The binder covers a mixed patch of its target: two strands and a glycine-rich loop, flanked by helices that add greasy and charged side chains. The target is a SnoaL-like domain-containing protein from Pseudomonadota, and the binder is a 75-residue helical minibinder.

Target sequence: MTPLTEARIANVRNHMALEVTHDWDAVIATFEHPRYEMHGGGQVFDGEAAVRRYFELSRTPFPDQDNEIISIAADEDKDTVLVEFWLTGTHTGPLRVGDKTIEPTGRSFRVRMAATFEFAPGSDRIICERPYFDQGAVLRALDLA
Starting binder: GVDYDRLTPEQKAAVDRLLELKRELAAQGLSDEEVYEKATEWMDEAYFWPPPVARVLNEILRAYKAEIERRKRER

A model of the two together, with the target as the first chain:
């Protein structure tokens, strides 16, 4: 494993730990270019302002959202890191699904998901995160689907 | 493009909401670029979208963006 690959993995671990703290300035600092590309619907949050809206959007329904890393792997030839993890949270805030708002149910979820992290050549800072997020699994855990 | 008559009721409802928003913003005098920006922000206000709905909305928005860029090149 090269020093760059070690630094990339360390930055991904740090990024995921910081997300739990809601220190969005610190999370943004792990990016060279803040960008999230959401699986399924194709929503893209590009740039700092959009990514901060994503943080608010995603944490409003689940303010205690947390993650437990299962495995991390790097693809050095593609400047990427892949993570599989458990995502957890409790539905204590309003959840927007399309044009509808679902009131807090008080129920919790623990779902397996993955994400990829892209890096600029030669950099340990992230230029895009692609969460592979299973909305259905979350909704079923909350008894909403 | 999107064929409205072949959409599911859920897709139609979301498309109707997007088109209504576009009309409202245009009536306020916003430019096509401003309307596009606001419509994108509207879509991003929901954490979840059922994937078939999100795909149709994104297809409409991408087509709208492409038309905006085409008009700019013709001027």
């Amino acid at each position: 494993m090269t020093p760059l690959t070690e630094a990339r993995i360390a930055n991904v671990r740090n990024h995921m730990a910081l997300e739990v703290t809601h220190d969005w300035d610190a999370v943004i600092a792990t990016f060279e270019h803040p960008r999230y590309e959401m699986h399924g619907g194709g929503q893209v949050f590009d740039g700092e302002a959009a990514v901060r809206r994503y943080f608010e959007l995603s944490r409003t329904p689940f303010p205690d959202q947390d993650n437990e890393i299962i495995s991390i792997a790097a693809d050095e030839d593609k400047d990427t890191v892949l993570v599989e993890f458990w995502l957890t949270g409790t539905h204590t805030g309003p959840l927007r699904v399309g044009d509808k708002t679902i009131e807090p149910t008080g129920r919790s979820f623990r779902v397996r998901m993955a994400a990829t992290f892209e890096f600029a050549p030669g950099s340990d800072r992230i230029i895009c995160e692609r969460p592979y997020f299973d909305q259905g699994a979350v909704l079923r855990a909350l008894d909403l689907a | 493009g999107v064929d409205y008559d072949r959409l599911t009721p859920e897709q139609k409802a979301a498309v109707d909401r997007l088109l209504e928003l576009k009309r409202e913003l245009a009536a306020q005098g916003l430019s096509d670029e401003e309307v596009y920006e606001k419509a994108t922000e509207w879509m991003d206000e929901a954490y979840f979208w059922p994937p078939p709905v999100a795909r149709v909305l994104n297809e409409i928005l991408r087509a709208y963006k492409a038309e905006i860029e085409r008009r700019k090149r013709e001027r």

All structures and binding outcomes here came from a structure prediction model; none were measured in a lab.

On the target, the greasy parts include F45, L57, V97 and L139, the charges include R53 and D99, and G41, G42 and G98 leave backbone exposed. In the starting model, the binder's Y47 and F48 covered much of the greasy area, R17 paired with D99, and N58 hydrogen-bonded to the backbone of G41. Each candidate below is compared with the baseline, which changed only when a candidate was predicted to bind better.

### Candidate 1: D44S and P51E

Binder D44, on helix 2, lay against target F45. P51, at the start of helix 3, only came near G40. Introducing both replacements was predicted to raise binding, so this became the baseline. S44 stayed against F45 and E51 found no lasting partner. The new contacts were at neighbors: Y47's backbone bonded to Q43, W49 met Q43 and P50 met V97. The edited side chains don't themselves explain the gain.

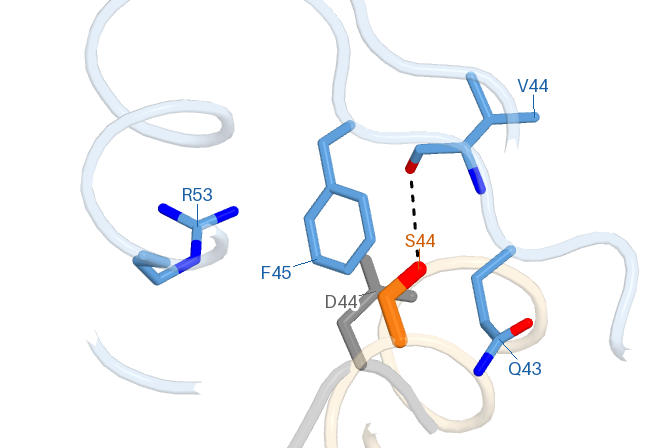
Close-up of D44S, with the old side chain gray, the new one orange, and target residues Q43, V44, F45 and R53 blue. These views use one predicted model apiece and draw its polar contacts as dashes; the discussion ignores those that don't recur across predictions.

### Candidate 2: L19E, E45S and K72R

L19 and K72 had no lasting target contact, while E45's backbone hydrogen-bonded to R96. Binding was evaluated for the trio, which was predicted to neither help nor hurt, so the baseline stayed. S45 lost that bond, and F48 lost its contacts with L95 and V138. Y47 reached Y54, W49 reached D99, and E51's backbone bonded to Q135. Gains and losses may simply have offset each other.

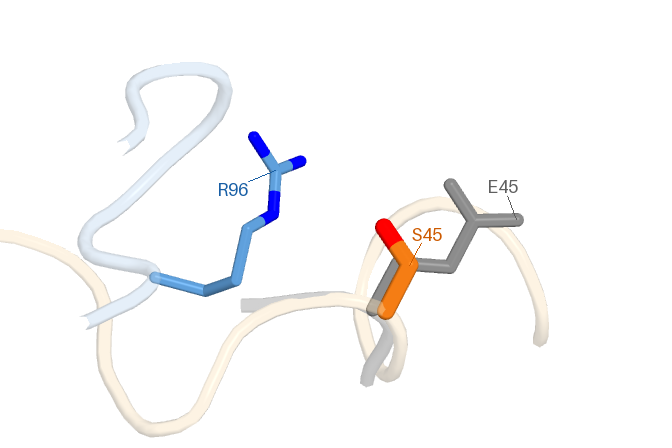
Close-up of E45S beside target residue R96.

### Candidate 3: S44D, P50Y and R71K

In the baseline, S44 touched F45, P50 touched V97, and R71 touched nothing on the target. The combined mutation was predicted to boost affinity, and it became the new baseline. The binder shifted on the target. D44 still met F45, while Y50 covered both V97 and L139 and its backbone bonded to Q135. A46 now paired backbone to backbone with G98. Tyrosine's larger aromatic side chain probably helped cover greasy surface, though three edits arrived together.

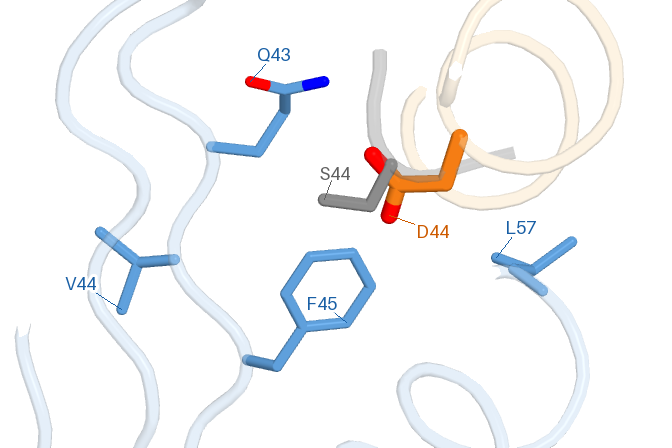
Close-up of S44D with target residues Q43, V44, F45 and L57.

### Candidate 4: A46P, E51L and R55P

A46 paired with G98 through its backbone, E51 sat on G40 with a backbone bond to Q135, and R55 hovered near G40 and G41. Introducing these three was predicted to lower binding drastically, and the baseline stayed. P46 moved onto L57 and P61, L51 onto L139, and P55 onto G40, as the whole binder shifted. Proline has no backbone NH to give and tends to disrupt helices, which likely contributed, since both prolines fell within helices.

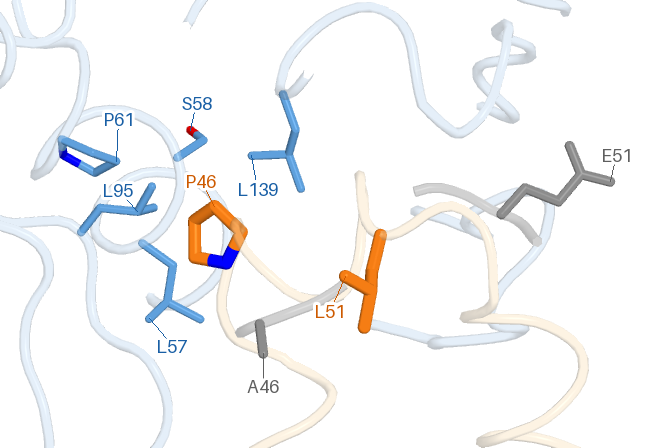
Close-up of A46P and E51L, the old binder laid onto the new pose, with target residues L57, S58, P61, L95 and L139.

### Candidate 5: M43R, F48G and R55E

F48 nestled among F45, Y54, L57 and S58, with a backbone bond to Q135. M43 came close to target Q43, and R55 to G40 and G41. Binding was evaluated for the set, which was predicted to hurt it badly; the baseline stayed. The model gave no trustworthy placement, so new contacts can't be read. Glycine has no side chain to replace phenylalanine's greasy contacts, a plausible factor among three edits.

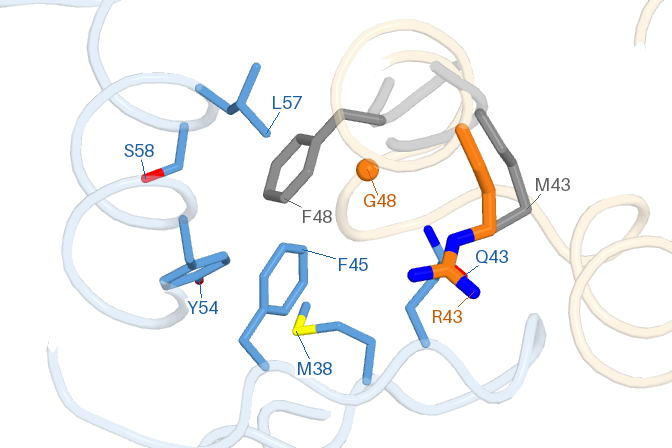
Close-up of F48G and M43R with target residues M38, Q43, F45, Y54, L57 and S58.

### Candidate 6: D44Y, Y47H and N58L

D44 touched F45, Y47 covered V97 and G98, and N58's side chain hydrogen-bonded to the backbone of G41 and G42. Together, these replacements were predicted to compromise affinity severely, leaving the baseline in place. Y44 met Q43 and F45 and bonded to V44's backbone. H47 kept only a backbone bond to Q43, and L58 merely rested on G42. Leucine's side chain can't hydrogen-bond, so losing N58's bonds may be part of the cost.

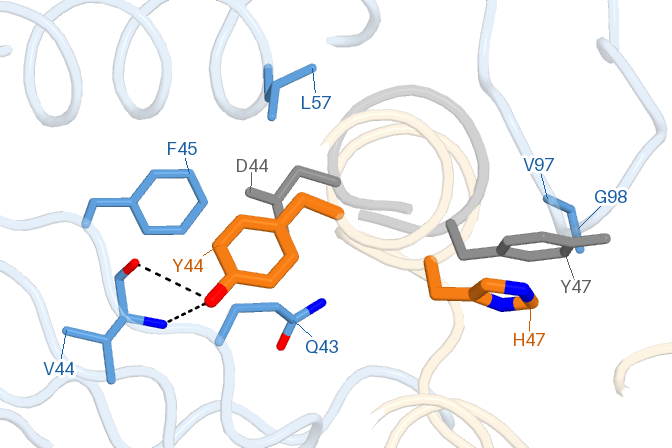
Close-up of D44Y and Y47H with target residues Q43, V44, F45, L57, V97 and G98.

### Candidate 7: E41D, D44A and F48Y

E41 lay on R53 and formed a salt bridge with it, D44 touched F45, and F48 filled its greasy site. Introducing the three was predicted to lower binding, and the baseline stayed. D41 kept the salt bridge but not the broader contact, A44 still met F45, and Y48 kept every F48 contact while adding M38. Those contacts don't account for the drop; tyrosine's polar hydroxyl might suit the greasy site less well.

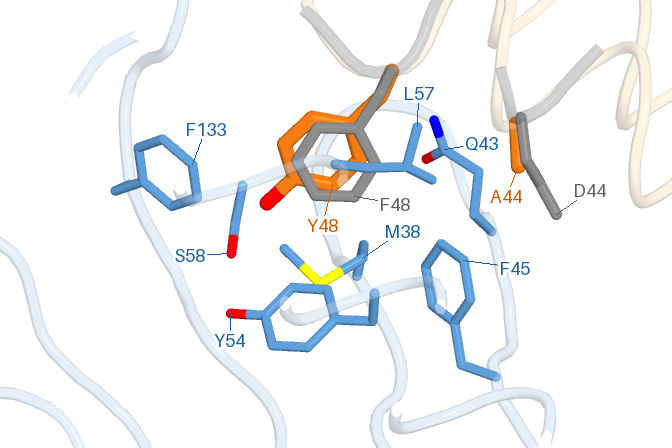
Close-up of F48Y and D44A with target residues M38, Q43, F45, Y54, L57, S58 and F133.

### Candidate 8: D44W, A46D and A54S

D44 touched F45, A46 paired with G98, and A54 lay near G41 and Q43. Binding was evaluated for this trio, which was predicted to make little difference, so the baseline stayed. W44 reached F45 and L57 and bonded to Q43. D46 kept the G98 pairing and added a salt bridge with R96, as opposite charges allow. S54 stayed near Q43. Meanwhile E45 left L57 and Y47 left V97, perhaps cancelling the gains.

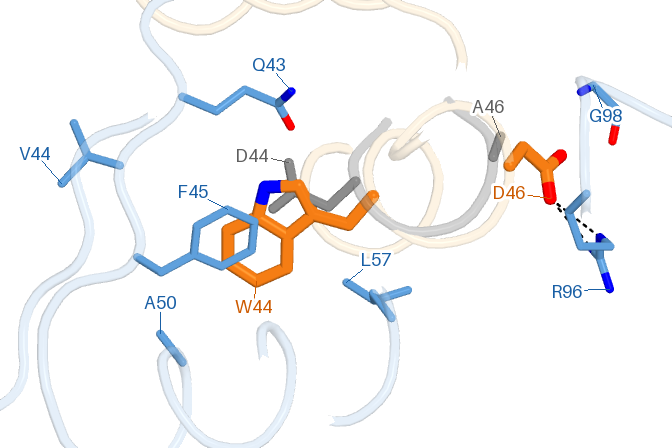
Close-up of D44W and A46D with target residues Q43, V44, F45, A50, L57, R96 and G98.

### Candidate 9: E10F and F48R

E10 had no lasting target contact, whereas F48 sat against F45, Y54, L57 and S58. The pair was predicted to compromise affinity severely, and the baseline stayed. Again the model offered no dependable placement to inspect. A charged arginine is a poor stand-in for phenylalanine on a largely greasy site, which probably mattered, though E10F wasn't tested separately.

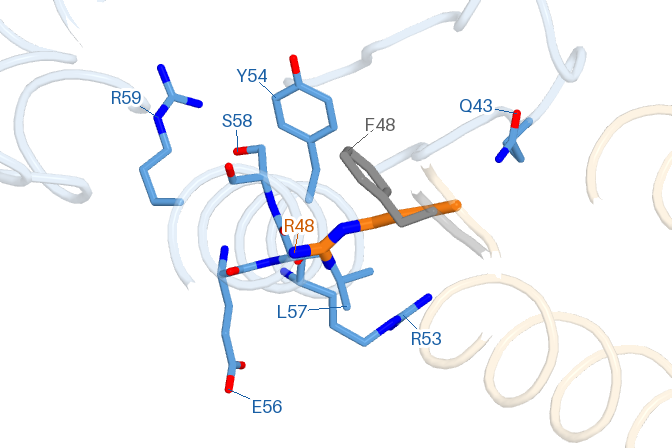
Close-up of F48R, laid onto the earlier design's pose, with target residues Q43, R53, Y54, E56, L57, S58 and R59.

### Candidate 10: D44N, E45S and Y50P

D44 touched F45, E45 touched L57, and Y50 covered V97 and L139 with a backbone bond to Q135. Introducing the three was predicted to leave binding about where it was, so the baseline stayed. N44 kept F45 and hydrogen-bonded to Q43 and to V44's backbone. S45's backbone bonded to R96, but P50 kept only V97. The binder shifted, and A46 exchanged its G98 pairing for a backbone bond to Q43. N44's added polar contacts may have balanced the losses.

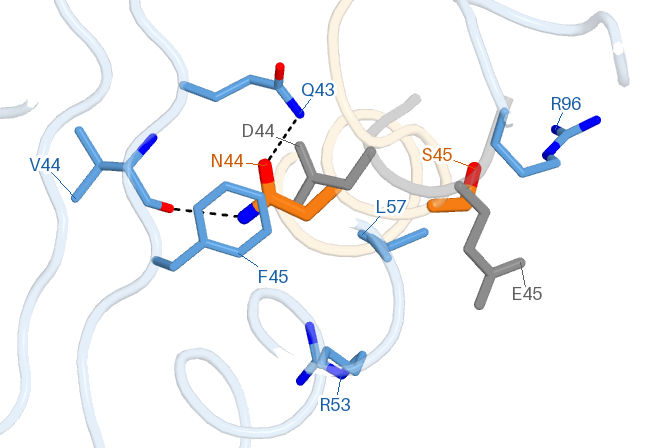
Close-up of D44N and E45S with target residues Q43, V44, F45, R53, L57 and R96.

### Candidate 11: E45Q and A46K

E45 touched L57, and A46 paired with G98. Binding was evaluated for the pair, which was predicted to neither help nor hurt; the baseline stayed. Q45 only skirted L57 and R96. K46 kept the G98 pairing and gained a salt bridge with D99, but sat close to R96, another positive charge. That attraction and repulsion may have roughly cancelled.

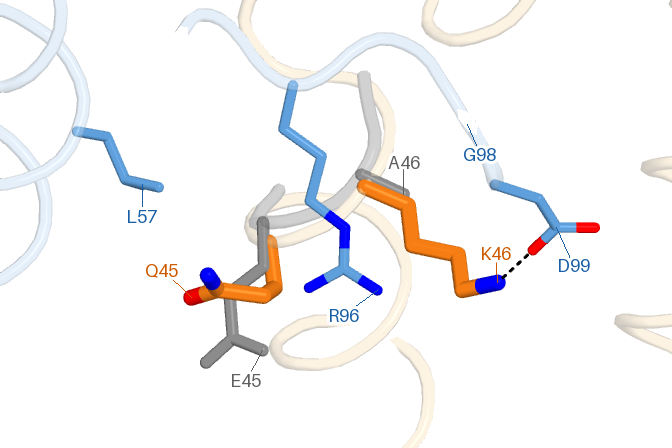
Close-up of A46K and E45Q with target residues L57, R96, G98 and D99.

### Candidate 12: Y47R and Y50F

Y47 covered V97 and G98, while Y50 covered V97 and L139 and made its backbone bond to Q135. The double mutation was predicted to compromise affinity severely, and the baseline stayed. R47 turned to Q43 and G41's backbone. F50 kept both greasy contacts but lost the backbone bond. Replacing an aromatic side chain with a charged one at 47 likely hurt, though the pair wasn't separated.

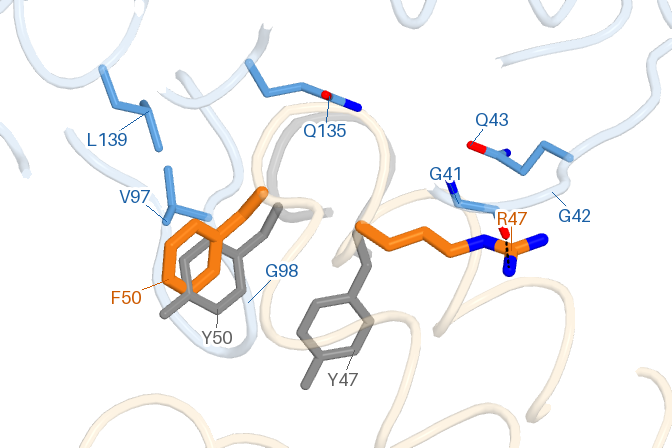
Close-up of Y47R and Y50F with target residues G41, G42, Q43, V97, G98, Q135 and L139.

### Candidate 13: D44N and Y50P

This was candidate 10 without E45S: D44 on F45, and Y50 on V97 and L139. Introducing the pair was predicted to leave binding essentially intact, and the baseline stayed. N44 again bonded to Q43 and V44's backbone, P50 again kept only V97, and the binder shifted similarly. As before, new polar contacts may have made up for lost greasy ones. E45S evidently made little difference in this context.

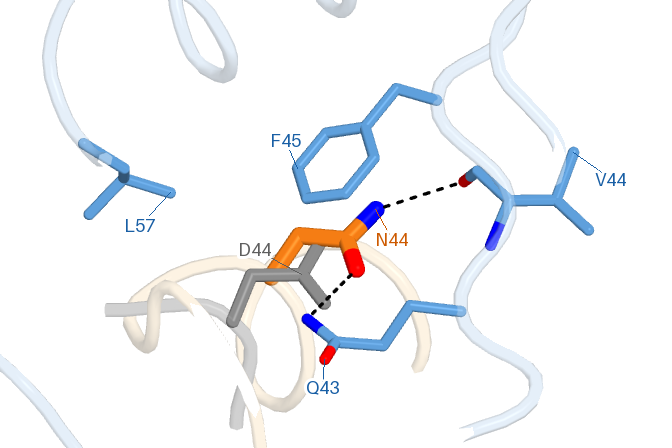
Close-up of D44N with target residues Q43, V44, F45 and L57.

### Candidate 14: D44E and Y47K

D44 touched F45, and Y47 covered V97 and G98. Binding was evaluated for the pair, which was predicted to hurt it badly, so the baseline stayed. E44 formed a salt bridge with R53, but K47 moved to Q43, and N58 lost its bonds to G41 and G42. Lysine can't supply tyrosine's aromatic surface, which probably outweighed the new charge pair.

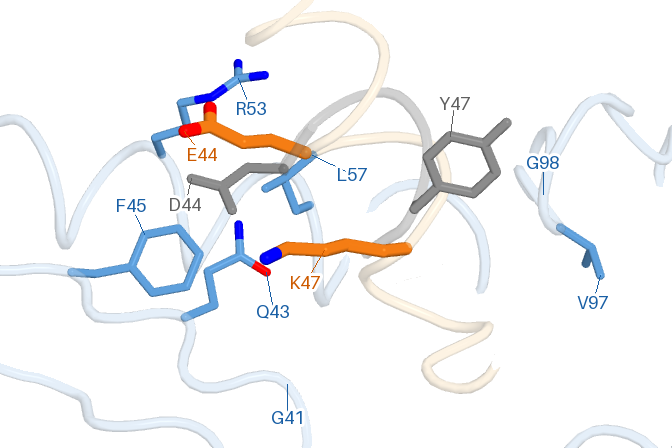
Close-up of D44E and Y47K with target residues G41, Q43, F45, R53, L57, V97 and G98.

### Candidate 15: F48M, Y50Q and N58R

F48 filled its greasy site, Y50 covered V97 and L139, and N58 bonded to the backbone of G41 and G42. The triple mutation was predicted to compromise affinity, and the baseline stayed. M48 kept F45, Y54 and L57, Q50 kept only its backbone bond to Q135, and R58 rested on G42 without N58's bonds. Polar glutamine covers greasy surface poorly, a likely contributor, but the three costs can't be divided.

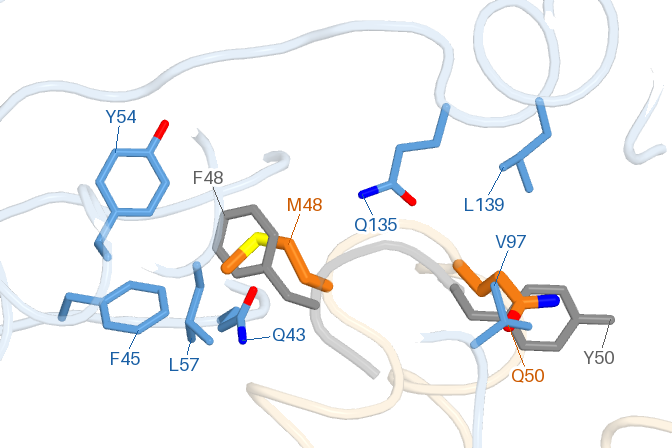
Close-up of F48M and Y50Q with target residues Q43, F45, Y54, L57, V97, Q135 and L139.

### Candidate 16: R17Y, M43Q and A54G

R17, on helix 1, formed a salt bridge with D99. M43 lay near target Q43, and A54 near G41 and Q43. Introducing the three was predicted to lower binding, and the baseline stayed. Y17 found no lasting partner, binder Q43 remained near target Q43, and G54 stayed near G41. Uncharged tyrosine can't replace the salt bridge, which may explain part of the loss.

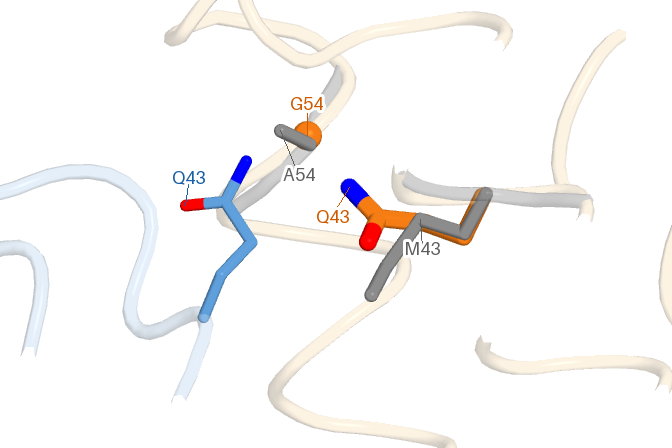
Close-up of A54G and M43Q with target residue Q43.

### Where it ended up

The best design was candidate 3, predicted to bind far better than the start. It differs by P50Y, P51E and R71K, with D44 back to its original identity.

Final binder: GVDYDRLTPEQKAAVDRLLELKRELAAQGLSDEEVYEKATEWMDEAYFWYEPVARVLNEILRAYKAEIERKKRER

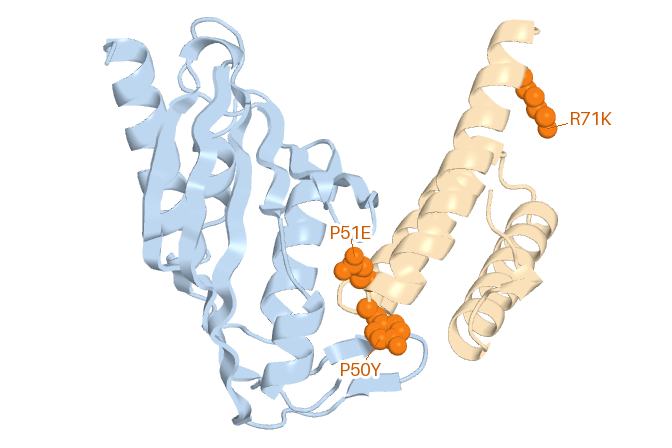
The whole final complex, target pale blue and binder pale orange, with side chains that differ from the start as orange spheres.

### What this target wants from a binder

The predictions favor aromatic side chains at the center. Keep F48 against F45, Y54 and L57: glycine, arginine, tyrosine and methionine all appeared in weaker candidates. Keep Y47 near V97 and G98: histidine, arginine and lysine all appeared in much weaker ones. Every one of those had companion edits, so the pattern is suggestive, not proof.

N58 is worth keeping for its side-chain bonds to the G41 and G42 backbone; leucine and arginine both came with losses. R17 suits D99 and E41 suits R53, though neither was tested alone. Position 46 needs its backbone free to pair with G98. Aspartate and lysine were tolerated there, while proline came in a badly failing set.

Positions 44 and 45 look more forgiving. At 44, serine, asparagine and tryptophan all appeared without a predicted loss. Y50 offers good greasy cover, but proline alongside D44N cost little, so it isn't clearly essential. W49 touches much of the site and was never varied, so its importance is untested. Above all, avoid charge at 47 and 48, and avoid proline inside the helices.